A nanobody against a DUF3221 domain-containing protein

The surface that this nanobody covers on its target, a DUF3221 domain-containing protein from Bacillales, is made mostly of strands and loops, with a helix at its margin. Charged and polar side chains lie there among a few hydrophobic ones. Every structure and effect described here is computed, and none is measured.

Target sequence: MKKLLTLFVAWSFLIAGCGQEQANDLEDQDSTSKQQEGIIVDIRETQDGRSQILVVPNISEEDISNKKEDELLNLAQEKEGAYYGFETSKYKELEVGAHVIVYWDGAQLDSDPPQRGIEKIDVVPK

Starting nanobody: EVQLVESGGGLVQPGRSLTLSCAASGFTSSIDLMGWYRQAPGKQRELVALISGGWQYYADSVKGRFTISRDNAKNSIYLQMNSLRPEDTALYYCAKIDLKFFSTKPEDYDYWGQGTQVTVSS

Predicted structure:
């Protein structure tokens, strides 16, 4: 393992509170992390290396075909979609139509759709 | 030459109020995300409040006590701080992001003032 350093492992045991750490980790994740699963319907990127995606839950890729920007915005409002902002370099291969799970810390601007930052984005394989 | 200049800090007793101001110069738009962060000694900067258009966001620790506002004619934002507590003691920074997307992460903000000190002590 990596316990070598721990020869001072002295073990201890310091981490003898492992059980409590596990419980604390669970509580922290329960109280802070939020997630939204959905389809990316719009992607915007700025010159200064920032990106914003619009994610809409409970739709299929066919629901966004041949729709204009206003229609996609209305769909997001109806289905409780949201905007997510991040540095472009962190997620360069996202595409409209992709199925994603977005994780954020629960903070948002209450516009419609709301605006959120991210903790991470997972692309769900087809 | 974009500049953010904070003012209004000071020493106050617990339970009292202060209003901070942040004057922005060199900006051409009022639709950007602006807000207040604070940093207590030995701690990391933490978000206090954000404003964009007609929408505001507050950290839980200040909800109901602090109010952020904007005066577009003066290119300024304000933080009204009521019911101040010793734990509100910090250097308060005005910050701005050029992109119209929400972020609570300080590393996403492009412009920062030099800060104004608020000290709440009995």

Numbering is sequential along each chain and follows no antibody scheme. Target residues are marked as such, and all others belong to the binder. Each mutant is made from the best design so far and compared with it.

The first mutant, W55S, replaces a CDR2 tryptophan that rests on target D110 and S111. It is predicted to strengthen binding greatly and is carried forward. The serine lies against target L109 and S111, and the binder shifts, so that Q56 forms backbone hydrogen bonds with target D110 and Y57 reaches target Q108. The bulky indole probably kept the two backbones apart.

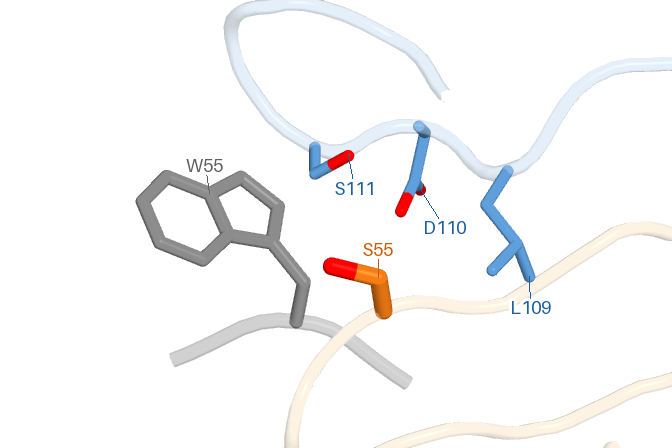
W55S beside target L109, D110 and S111, with the old side chain gray, the new one orange and target residues blue. In every panel, a dashed line is a polar contact in that particular model; only those that persist from model to model count as bonds in the text.

D98G and F101R together alter CDR3, where D98 sits near the like-charged target D48 and F101 lies on target R50, G85 and F86. Predicted affinity decreases sharply, and no reliable binding arrangement emerges. An arginine beside target R50 may be repelled, although the glycine could also unsettle the loop.

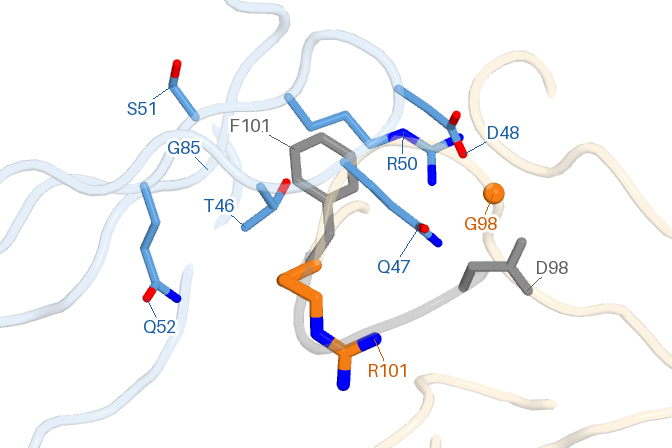
D98G and F101R laid onto the earlier pose, near target D48, R50 and G85.

L33V shortens a CDR1 leucine touching target L109, while Y57K replaces a CDR2 tyrosine lying against target A107 and Q108. The pair severely compromises computed affinity, leaving the binder's placement uncertain. Lost packing on this target loop is a plausible cause, but this mutant cannot apportion it between the substitutions.

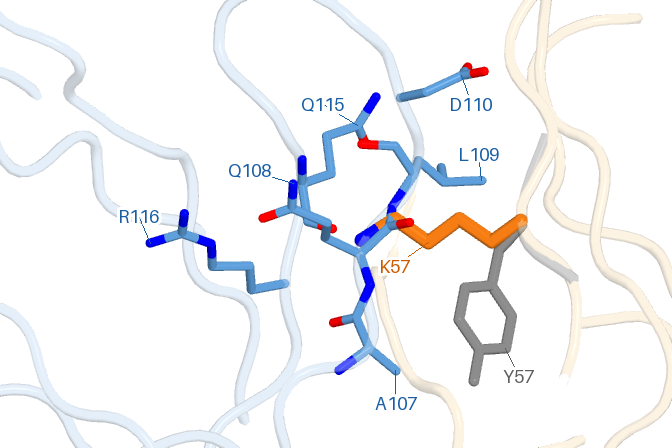
Y57K laid onto the earlier pose, near target A107, Q108 and L109.

Q56T changes the residue whose backbone bonds to target D110, and F102M changes a CDR3 ring seated among target A107, Q108, L109, Q115 and R116. Together they are predicted to benefit binding, and both are kept. Threonine preserves the hydrogen bonds and methionine meets the same neighbors, so the contacts do not explain the gain, and neither substitution can be credited alone.

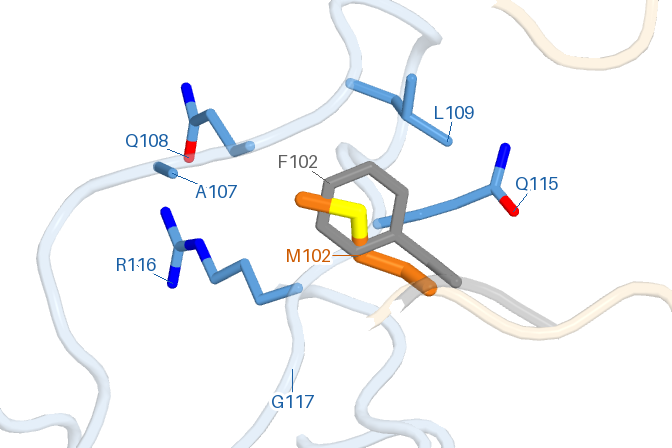
F102M among target A107, Q108, L109, Q115 and R116.

M102D puts a carboxylate among those same target residues, while T104R replaces a CDR3 threonine hydrogen-bonded to target D105. With both introduced, modelled affinity falls steeply and the complex is poorly defined. Stripping water from a charge at position 102 is probably costly, and the threonine's bond may be missed too.

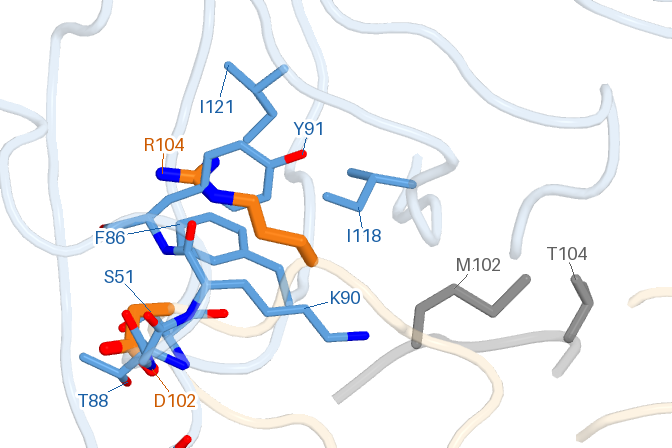
M102D and T104R laid onto the earlier pose, with target F86, K90 and I118.

L33E and S55K place charges at positions that touch target L109 and S111, respectively. They are expected to weaken binding greatly, and the binder finds no dependable position. Glutamate is a poor partner for leucine, and lysine may restore the crowding suspected with tryptophan. Either could be responsible.

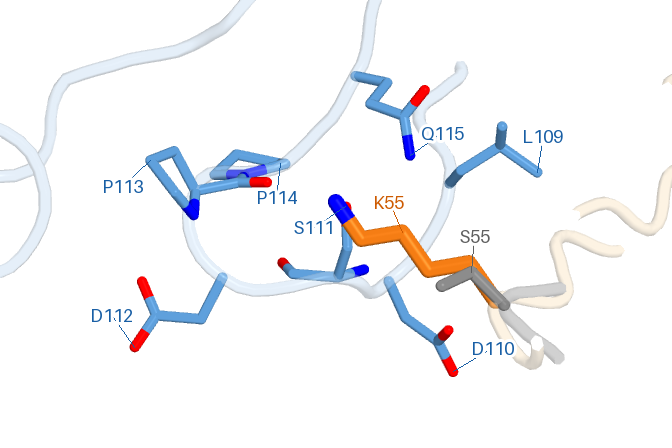
S55K laid onto the earlier pose, near target D110, S111 and D112.

Y57M exchanges the ring on target A107 and Q108 for a flexible chain. Predicted affinity decreases. Methionine retains both neighbors and adds target L109, which suggests that a flat, rigid ring offers something that extra reach cannot replace.

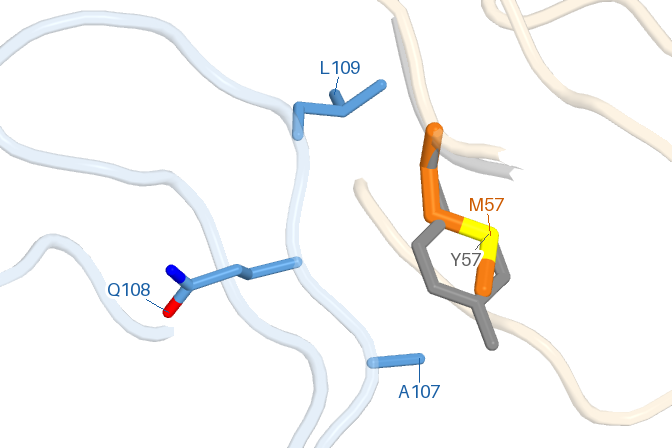
Y57M beside target A107, Q108 and L109.

F101T substitutes a small polar residue for the ring covering target R50, G85 and F86. It heavily compromises computed affinity. Threonine keeps target R50 and G85 but loses target F86, and a new backbone hydrogen bond between K100 and target Q52 does not compensate. Smaller size or added polarity might be the cause.

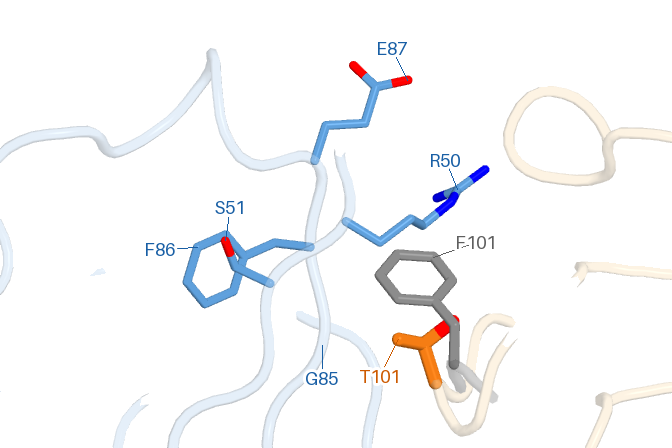
F101T beside target R50, G85 and F86.

Y57K now appears alone, again replacing the tyrosine on target A107 and Q108. It is predicted to be highly detrimental, with no trustworthy model of the complex. This substitution thus suffices for a large loss without L33V, probably because a charged chain cannot reproduce the ring's packing.

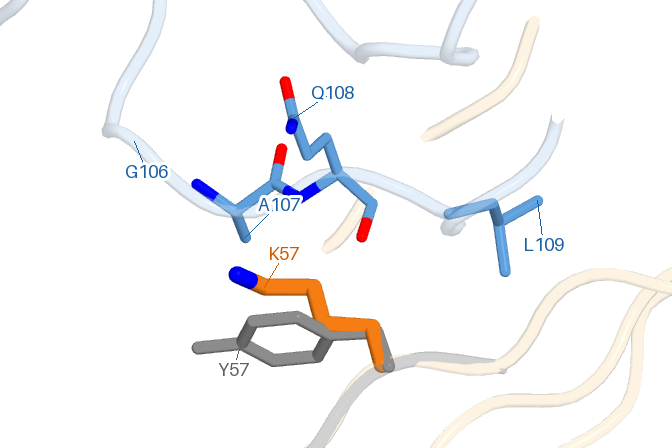
Y57K laid onto the earlier pose, along target G106 to L109.

F101Y adds a hydroxyl to the ring on target R50, G85 and F86. Its companion, K105I, replaces a CDR3 lysine that bonds to the backbone of target I118 and lies near the like-charged target K90. With the pair introduced, expected affinity falls sharply and the binding geometry is unresolved. An ill-placed hydroxyl, a lost hydrogen bond or both may outweigh any relief of repulsion.

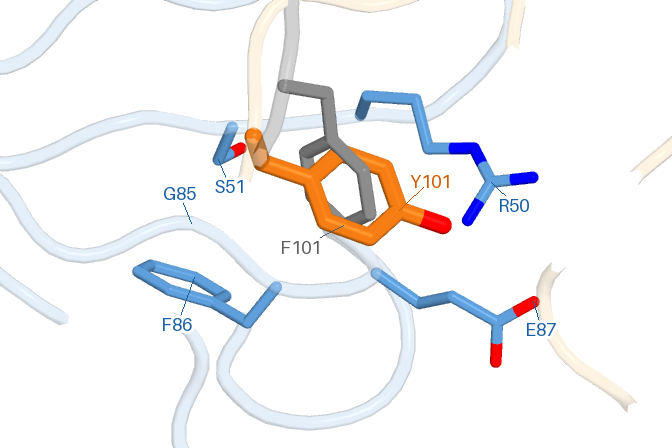
F101Y laid onto the earlier pose, near target R50, G85 and F86.

S103R enlarges a CDR3 serine that only grazes target G117. It greatly weakens predicted binding. The arginine merely brushes target F86 and E87, while the binder shifts and loses the hydrogen bonds from K105 to target I118 and from D108 to target R50. Making room for the long side chain apparently displaces its neighbors.

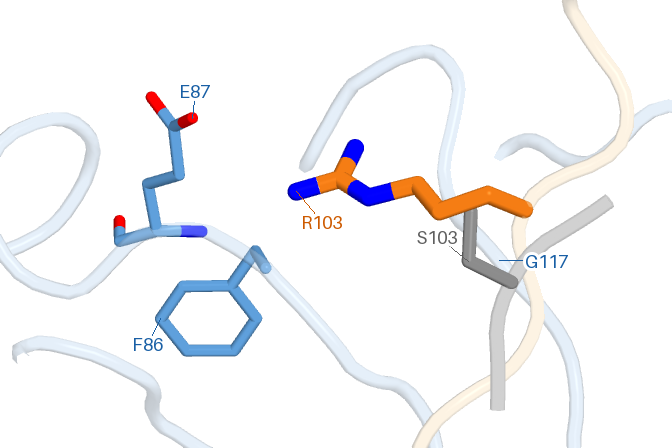
S103R with target F86, E87 and G117.

T56I alters the residue whose backbone pairs with target D110, and D110P removes the binder's own D110, which forms a salt bridge from CDR3 to target R50. Computed affinity decreases steeply, and the binder cannot be placed reliably. Proline cannot keep the bridge and may distort the loop, though a contribution from isoleucine remains possible.

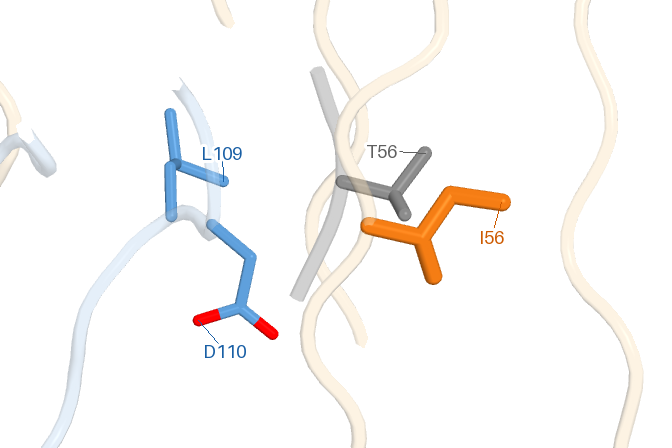
T56I beside target L109 and D110.

F101V puts a small hydrocarbon in place of the ring on target R50, G85 and F86. It is predicted to spare affinity, leaving it about the same, and F101 stays. Valine loses target F86, while Y57 gains contact with target L109 and L99 with target T46. Threonine has nearly the same shape and keeps the same neighbors yet fares far worse, so nonpolar character seems to matter more here than size.

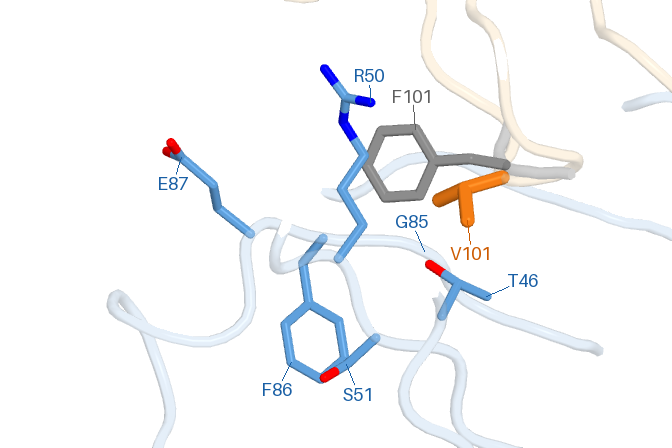
F101V with target T46, R50, G85 and F86.

T56E introduces an acid at the position whose backbone bonds to target D110. It is predicted to be strongly detrimental. Those bonds persist and so do not account for the loss. Repulsion from the target aspartate is one possible explanation.

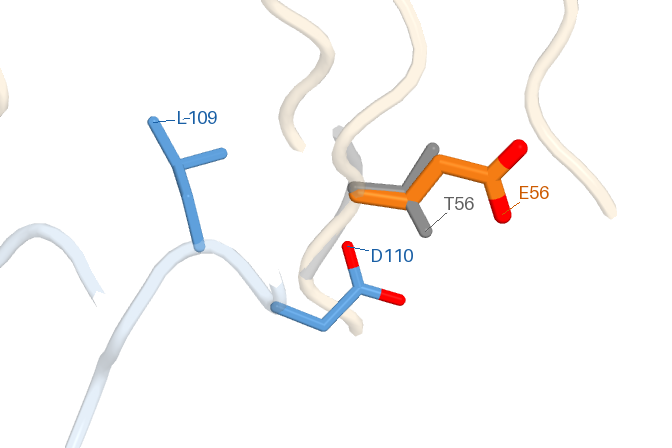
T56E beside target L109 and D110.

Y57Q replaces the ring against target A107 and Q108 with a neutral amide. Modelled affinity falls a long way, and no convincing complex results. Charge is therefore unlikely to be the whole difficulty with lysine: the site seems to prefer the ring, then nonpolar methionine, to either polar chain.

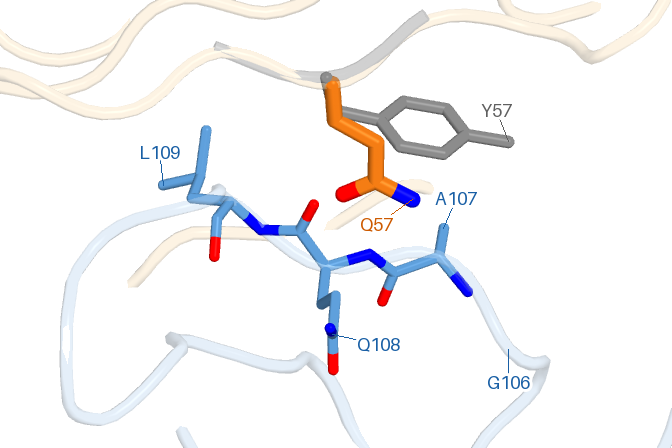
Y57Q laid onto the earlier pose, along target G106 to L109.

L99G removes a CDR3 side chain that makes only glancing contact with target D48. It strengthens predicted binding and joins the best design so far. Glycine just skims target Q47, so the contacts offer no clear reason. Greater backbone freedom may help the loop settle.

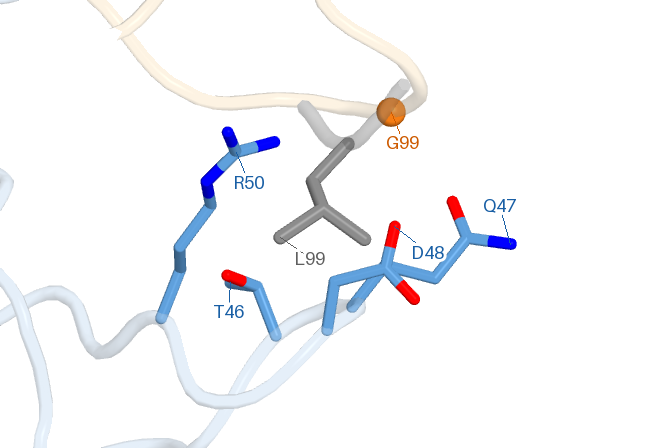
L99G near target T46, Q47, D48 and R50.

Y57K is next paired with K105S, replacing both the ring on target A107 and Q108 and the lysine bonded to target I118. Expected affinity decreases greatly, and the mode of binding is uncertain. Y57K alone has a similar effect, so little can be inferred about the serine.

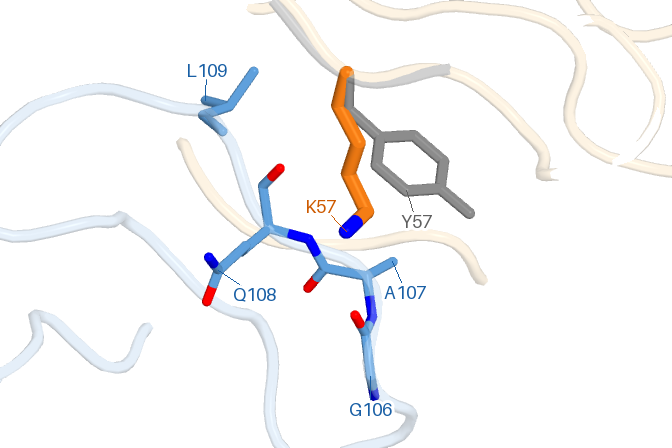
Y57K laid onto the earlier pose, near target A107, Q108 and L109.

D108E lengthens a CDR3 aspartate that has a backbone hydrogen bond with target R50. It leaves computed affinity about the same and is not kept. The bond survives, as might be expected of a backbone interaction, and proximity to the like-charged target E87 carries no evident cost.

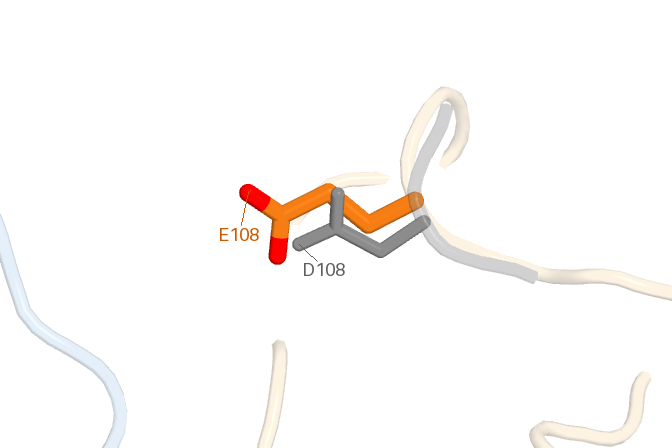
D108E, with no target residue close enough to be drawn.

The best design overall carries W55S, Q56T, L99G and F102M. It is predicted to bind far better than the start, and its interface is modelled with confidence.

Final nanobody: EVQLVESGGGLVQPGRSLTLSCAASGFTSSIDLMGWYRQAPGKQRELVALISGGSTYYADSVKGRFTISRDNAKNSIYLQMNSLRPEDTALYYCAKIDGKFMSTKPEDYDYWGQGTQVTVSS

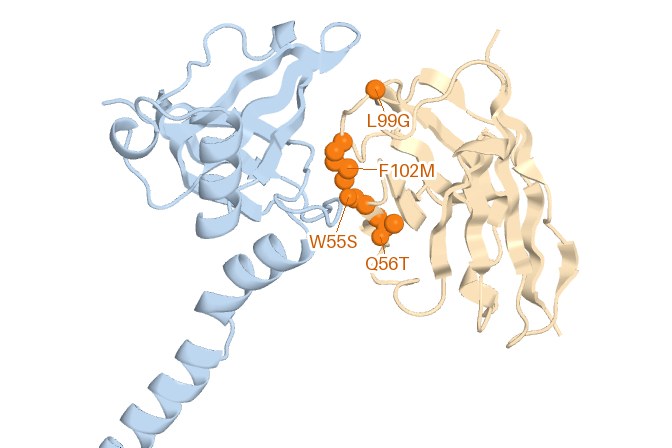
The final complex, with the target pale blue, the binder pale orange and the side chains that differ from the start as orange spheres.

The predictions favor a binder whose CDR2 lies close along the target loop from A107 to S111. That means a small serine at 55, tyrosine at 57, and an uncharged residue at 56 whose backbone pairs with target D110. In the final model T56 makes a further hydrogen bond to that aspartate. Nonpolar L33 and M102 also lie on this loop, although neither position is varied alone.

On the target strands, the predictions favor a nonpolar side chain at 101, either phenylalanine or valine, with glycine preferred to leucine at nearby 99. The best design retains hydrogen bonds from T104, K105 and D108 to target D105, I118 and R50, respectively, along with the salt bridge from binder D110 to target R50. Either acid serves at 108. The clearest things to avoid are tryptophan at 55, glutamate at 56, flexible polar chains at 57, threonine at 101 and arginine at 103. Charges at 33, 55, 101 and 102 also look unfavorable, though that evidence comes only from paired substitutions.